Mutations in a nanobody designed against a winged helix-turn-helix regulator

The target, a winged helix-turn-helix transcriptional regulator from Peribacillus faecalis: MKDKDFADAASLFKALSDPTRVKIAYLLTIKEQCVCDVAEVAEVSTATASHHLRLLRDIGIASYRKRGKQAFYCIMDETIKQLLNLTIEEKVGEQR

The starting nanobody: EVQLVESGGGLVQAGGSLRLSCVASGITSDGNALAWYRQPPGNERDWVATIFGGRINYADSVKGRFTVSRDNAKNTLYLQMNSLEPEDTATYYCWDYDNDIWGQGTLVTVSS

Computed backbone of the complex, before any changes:
């Protein structure tokens, strides 16, 4: 393993360390979503949702495409999906 | 108060190189996500590259030709641009994700 690999992993965890941003990332693992839908489900303004989505895209965690005039985001990386599912799904199950 | 000032733009021939600088003032954290964006004449602002912690991500169109680096002691973000093409002609902006601010931009013109 190279030192770059550890730095990349550390940056991923730092990107997911914000509660709002990790919630948004989790939503993107479930289905492709637009900014408005993310904002509604995450209970933040559209400006806040857009900020987090753009950061996730620009650091390579989320994928982006346009459908007409709307931007849609999703997370396709299976490693990231598994990480989020392990940490979030386990916690959600316990709260039952 | 956070300000970003870009510099280093100019006229360069195709195949040439240019190094842009973005000096940040008022930023207190090394961990801020910073980006380079560019706006070609008459077009939308396009993402070029982002640095966040130890992670650097590049747009496909510049990968292998552009290199981002950061000098934390000088609060300066650099963009080294090599093998420039006329299509790289644009106003280049730096952007701070955490503060949601843009610099004023620096114009890069690549002649054929």
């Amino acid at each position: 393993m190279k030192d770059k690999d550890f730095a990349d992993a550390a940056s991923l965890f730092k990107a997911l360390s914000d509660p709002t941003r990790v919630k948004i990332a989790y939503l993107l693992t479930i289905k492709e979503q637009c900014v408005c839908d993310v904002a509604e489900v995450a209970e933040v303004s559209t400006a806040t949702a857009s900020h987090h989505l753009r950061l996730l895209r620009d650091i390579g965690i989320a994928s982006y495409r346009k459908r007409g005039k709307q931007a849609f985001y999703c997370i396709m990386d299976e490693t990231i999906k598994q990480l989020l599912n392990l940490t979030i799904e386990e916690k959600v199950g316990e709260q039952r | 108060e956070v300000q970003l000032v870009e510099s280093g733009g100019g006229l360069v021939q195709a195949g040439g190189s240019l190094r842009l600088s973005c000096v940040a003032s008022g930023i207190t954290s090394d961990g801020n996500a910073l980006a380079w964006y560019r706006q070609p004449p008459g077009n939308e602002r396009d993402w070029v590259a982002t640095i966040f912690g130890g992670r650097i991500n590049y747009a496909d169109s510049v990968k292998g030709r552009f290199t981002v680096s950061r000098d934390n002691a000088k609060n300066t973000l650099y963009l080294q641009m090599n093998s420039l093409e006329p299509e790289d002609t644009a106003t280049y902006y730096c952007w701070d994700y955490d503060n949601d601010i843009w610099g004023q931009g620096t114009l890069v013109t690549v002649s054929s």

The site is mostly helical, with Ala7, Asp8, Ser11, Lys14 and Ala15 in one stretch of the target and His51, Arg54, Leu55, Arg57, Asp58 and Ile59 in another. The nanobody meets it with all three CDR loops and framework residues Tyr37 and Trp47. Numbering is sequential along each chain, not by an antibody scheme. All structures and rankings are computed predictions, not measurements. Each step mutates the template, the best nanobody so far, and is compared with it.

In step 1, Phe52→Ile + Tyr97→Arg ranks lower. The template's Phe52, in CDR2, rests against target Lys14, Ala15 and Ile59. Its Tyr97, in CDR3, lies against target Arg54, Leu55 and Asp58 and hydrogen-bonds to Asp58. With both rings gone, the variant has no reliable placement.

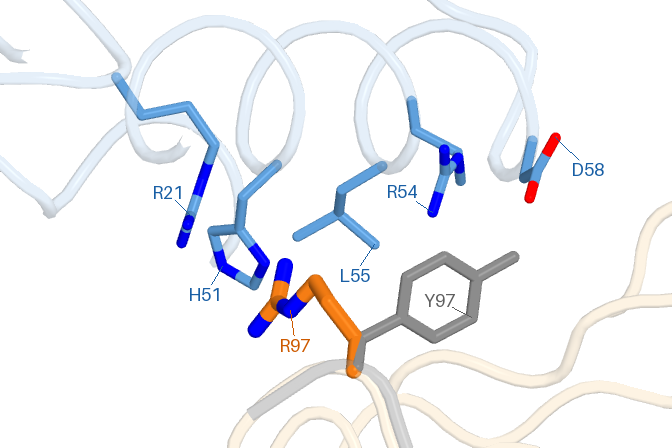
Tyr97→Arg laid onto the template's pose near target Arg54, Leu55 and Asp58, with the old side chain gray, the new one orange and target residues blue. Dashes in these pictures mark polar contacts in a single prediction; the text follows the consensus of the predictions, so the two can differ.

Step 2, Phe52→Asp + Arg55→Val, also ranks lower, with an uncertain pose. Aspartate brings charge to the ring's largely nonpolar contact, and valine cannot reproduce a side-chain hydrogen bond like that from Arg55 to the target's Ile59 backbone. Either could contribute.

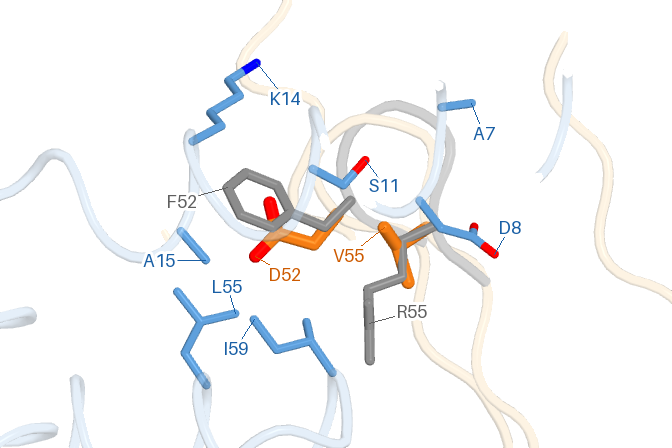
Phe52→Asp + Arg55→Val laid onto the template's pose near target Lys14, Ala15 and Ile59.

Asp30→Glu + Asp100→Glu ranks higher in step 3 and becomes the template. Neither aspartate has a steady contact, whereas Glu30 in CDR1 grazes target Lys14 and Glu100 in CDR3 lies against target His51. An extra methylene plausibly brings each acid within reach of a partner.

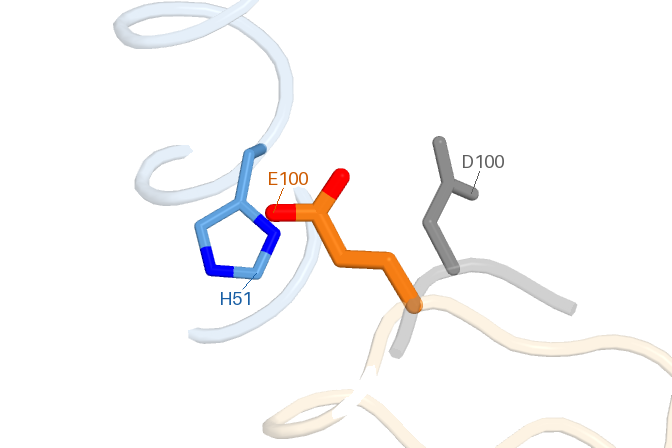
Asp100→Glu beside target His51.

In step 4, Thr50→Asp + Phe52→Tyr ranks far lower and yields no dependable pose. Thr50, in CDR2, sits against target Asp58, so an aspartate there may be repelled, although the hydroxyl added at position 52 is not separately tested.

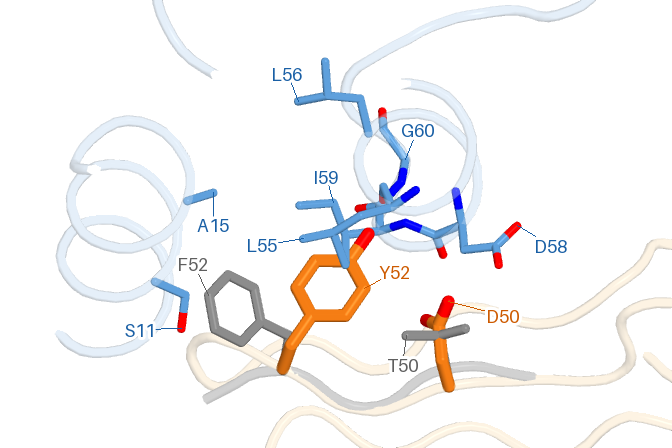
Thr50→Asp + Phe52→Tyr laid onto the template's pose near target Ala15, Asp58 and Ile59.

Step 5, Gly31→Asp + Gly54→Ser, ranks higher and is carried forward. Gly31 only brushes target Lys14, while Asp31 settles against it with a complementary charge. Ser54, in CDR2, keeps the glycine's backbone hydrogen bond to target Ser11, contacts Ala7, and adds hydrogen bonds to the Asp8 and Ser11 side chains and the Ala7 and Asp8 backbone. Both mutations add contacts, so neither can take sole credit.

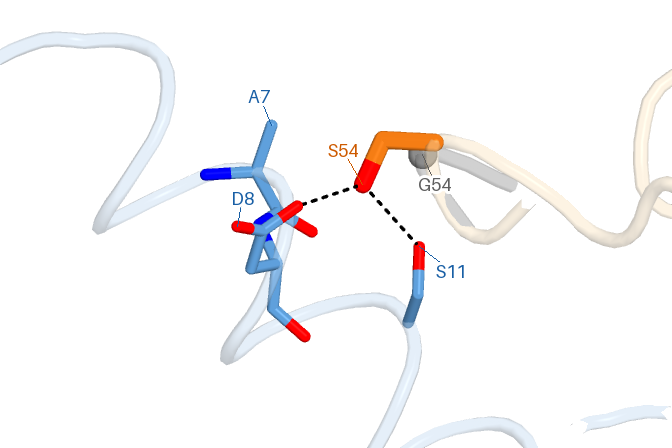
Gly54→Ser with target Ala7, Asp8 and Ser11.

Gly53→Tyr + Tyr97→Lys ranks far lower in step 6, and its placement is unresolved. Gly53 skims target Ser11, where a ring may not fit. Lysine could pair with target Asp58, but it lacks tyrosine's flat surface and brings positive charge near target Arg54.

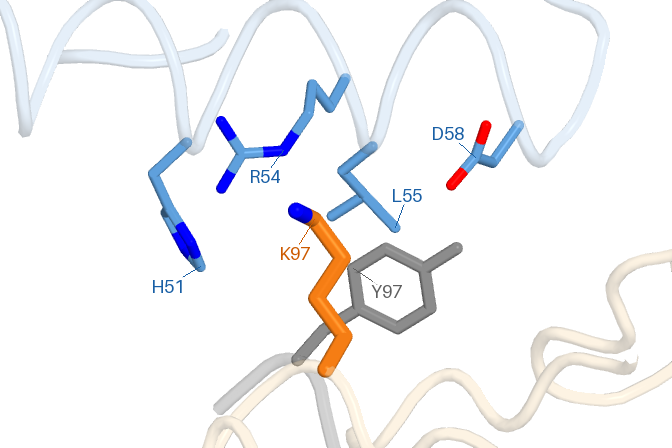
Tyr97→Lys with target His51, Arg54, Leu55 and Asp58.

At step 7, Arg55→Gln + Asn57→Ser ranks far lower. In the template, these CDR2 residues hydrogen-bond to the target backbone, Arg55 at Ile59 and Asn57 at Asp58. The shorter replacements may fall short of those partners, though the pose is too uncertain to tell.

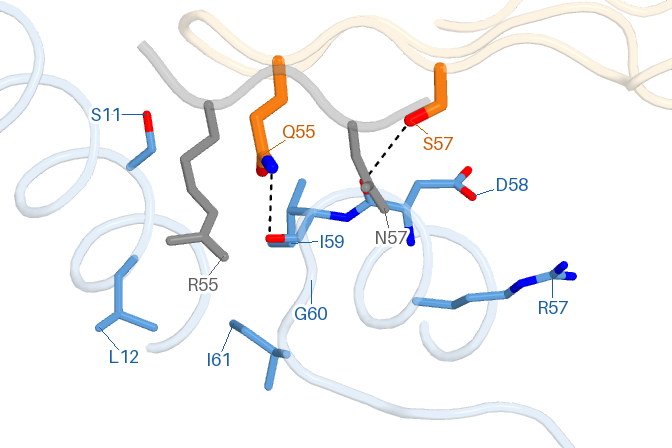
Arg55→Gln + Asn57→Ser near target Ser11, Asp58 and Ile59.

Step 8, Phe52→Asn + Tyr97→Gly, ranks far lower, without a settled pose. A small amide and a residue with no side chain replace two rings, probably leaving much of the nonpolar surface around target Ala15, Leu55 and Ile59 uncovered.

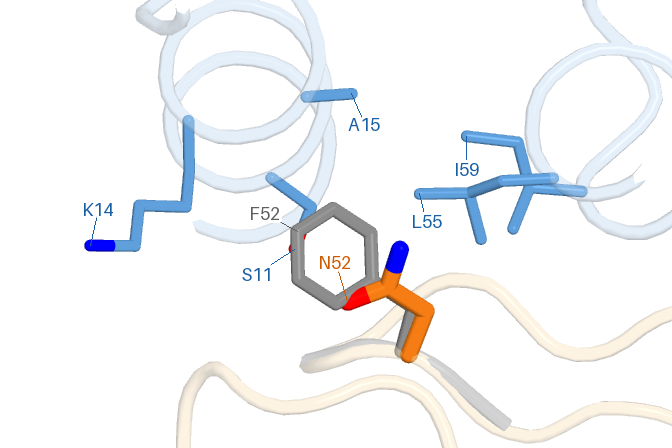
Phe52→Asn laid onto the template's pose near target Lys14, Ala15 and Ile59.

In step 9, Asp31→Glu + Tyr97→Leu ranks far lower and cannot be placed reliably. Glutamate preserves the charge facing target Lys14 but changes its reach. Leucine remains hydrophobic but has neither a ring nor a hydroxyl for target Asp58, which may be the larger loss.

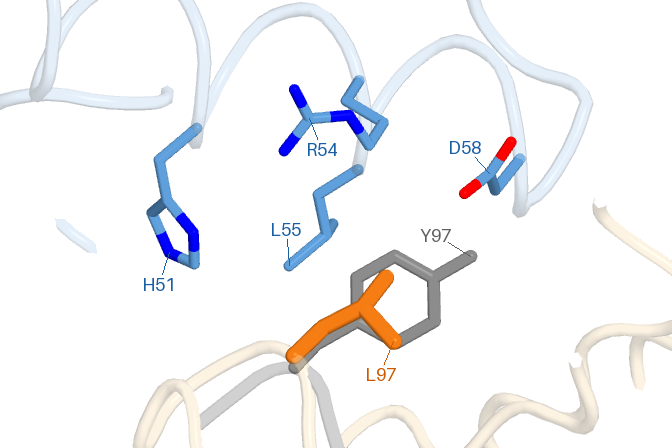
Tyr97→Leu with target Arg54, Leu55 and Asp58.

Phe52→Tyr + Tyr97→Glu ranks far lower in step 10, again with an uncertain pose. Position 52 stays aromatic, but position 97 trades a hydrogen-bond donor for a negative charge beside target Asp58, a likely mismatch.

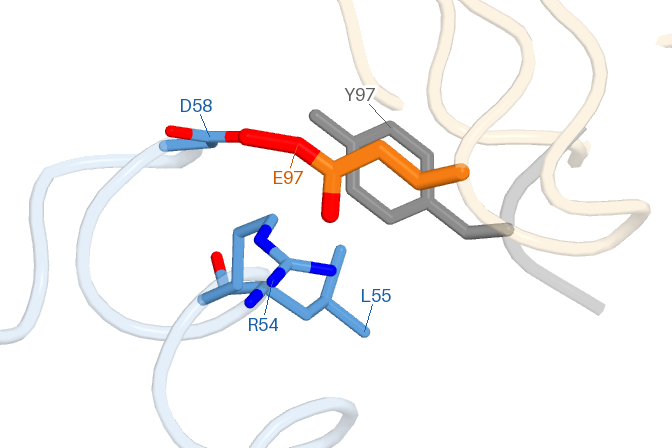
Tyr97→Glu with target Arg54, Leu55 and Asp58.

Step 11, Phe52→Tyr + Ser54→Arg, ranks lower. Tyr52 keeps the ring's contacts and adds hydrogen bonds to target Ser11 and the backbone of Lys14 and Ala15, so tyrosine can be accommodated here. The nanobody's new Arg54 touches target Ala7 but loses all of the serine's hydrogen bonds, suggesting a poor fit for a long side chain.

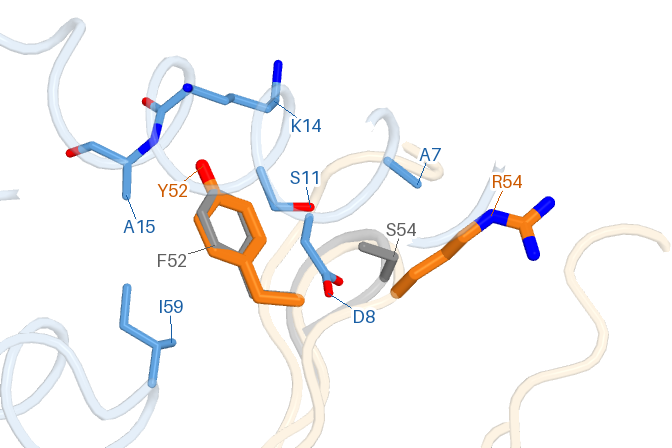
Phe52→Tyr + Ser54→Arg with target Ala7, Asp8, Ser11, Lys14 and Ala15.

In step 12, Ser54→Trp + Tyr97→Phe ranks far lower. Trp54 retains the contact with target Ala7 and the backbone bond to Ser11 but loses the serine's other bonds. Phe97 covers the same target residues as tyrosine, without the hydrogen bond to Asp58. The nanobody's Arg55 also releases target Ser11 and Ile59, so bulk at position 54 may disturb its neighbor.

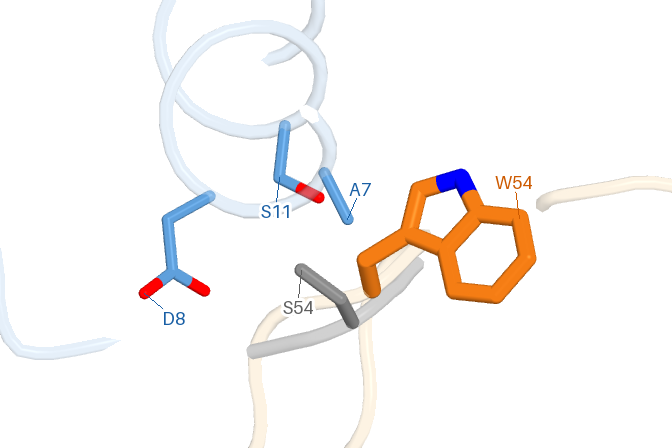
Ser54→Trp with target Ala7, Asp8 and Ser11.

Phe52→His + Tyr97→Glu ranks far lower in step 13, with no trustworthy placement. Histidine offers target Ala15 and Ile59 a smaller, more polar ring, and glutamate again faces the like charge of target Asp58.

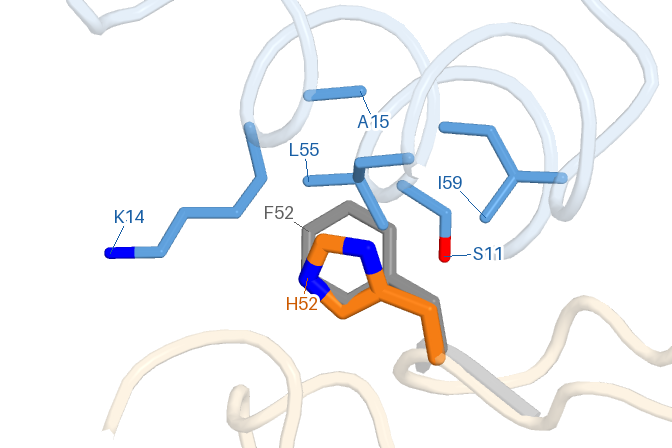
Phe52→His laid onto the template's pose near target Lys14, Ala15 and Ile59.

Step 14, Ala33→Pro + Ser54→Ala, ranks higher and becomes the template. In CDR1, Pro33 turns a marginal touch on target Leu55 into a fuller nonpolar contact, and Phe52 now reaches Leu55 too. Ala54 keeps the contact with target Ala7 and the backbone bond to Ser11. The serine's other hydrogen bonds disappear, as does one from Glu100 to target His51. Better coverage of Leu55 may outweigh these losses, and small size may matter more than a hydroxyl at position 54.

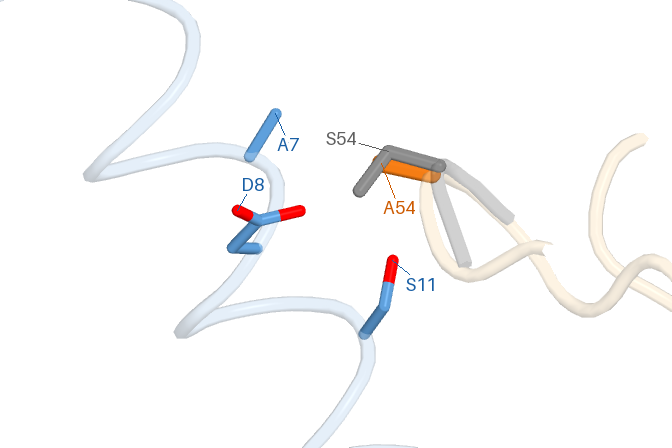
Ser54→Ala with target Ala7, Asp8 and Ser11.

In step 15, Ala54→Phe + Arg55→Asn ranks lower. Phe54 still touches target Ala7 but loses the backbone bond to Ser11. Asn55 makes its own backbone bond to target Ser11 and gives up the arginine's bond to Ile59. Both bulk and lost reach are plausible costs.

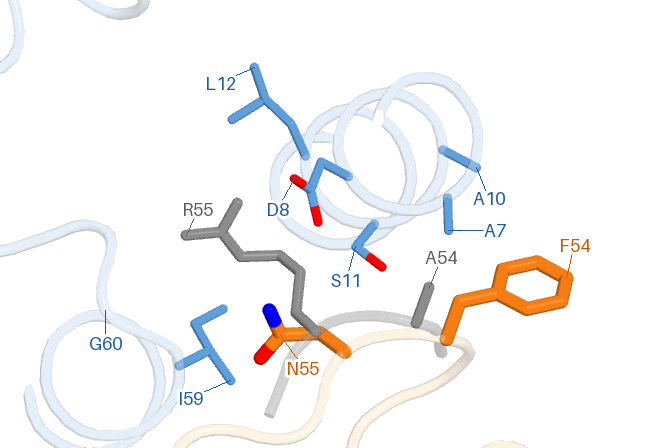
Ala54→Phe + Arg55→Asn with target Ala7, Ser11 and Ile59.

Step 16, Phe52→Leu + Tyr97→Val, ranks far lower and leaves the pose undetermined. Both replacements are hydrophobic, but they probably cannot match the rings' coverage around target Leu55, and valine cannot donate a side-chain hydrogen bond to target Asp58.

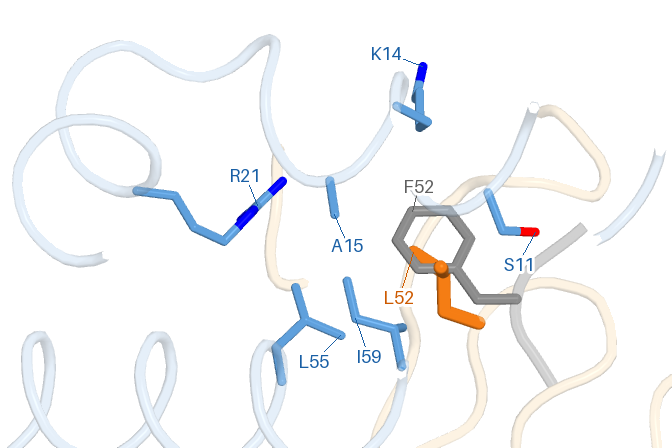
Phe52→Leu laid onto the template's pose near target Lys14, Ala15, Leu55 and Ile59.

The best design is the step 14 template, which carries Asp30→Glu + Gly31→Asp + Ala33→Pro + Gly54→Ala + Asp100→Glu. It ranks far higher than the starting nanobody, and its interface is predicted with moderate confidence.

Its sequence: EVQLVESGGGLVQAGGSLRLSCVASGITSEDNPLAWYRQPPGNERDWVATIFGARINYADSVKGRFTVSRDNAKNTLYLQMNSLEPEDTATYYCWDYDNEIWGQGTLVTVSS

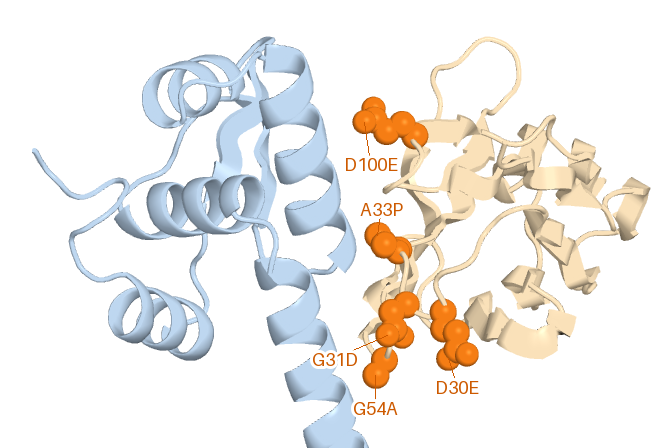
The final complex, with the target pale blue, the nanobody pale orange and side chains that differ from the start as orange spheres.

The predictions favor a nanobody that keeps two aromatic residues, Phe52 over target Lys14, Ala15, Leu55 and Ile59, and Tyr97 over target Arg54 and Leu55 with its hydroxyl bonded to Asp58. The nanobody's Tyr37, Trp47 and Thr50 also surround that aspartate, while its Arg55 and Asn57 hydrogen-bond to the target backbone at Ile59 and Asp58. Around this core, the favored design has an acid at position 31 forming a salt bridge with target Lys14, glutamate at 100 against His51, proline at 33 against Leu55, and a small residue at 54 beside Ala7 and Ser11. Because mutations come in pairs, individual contributions remain inferences. On that basis, the predictions argue against replacing either ring, placing acids next to target Asp58, adding bulk at nanobody positions 53 and 54, or shortening the side chains at 55 and 57.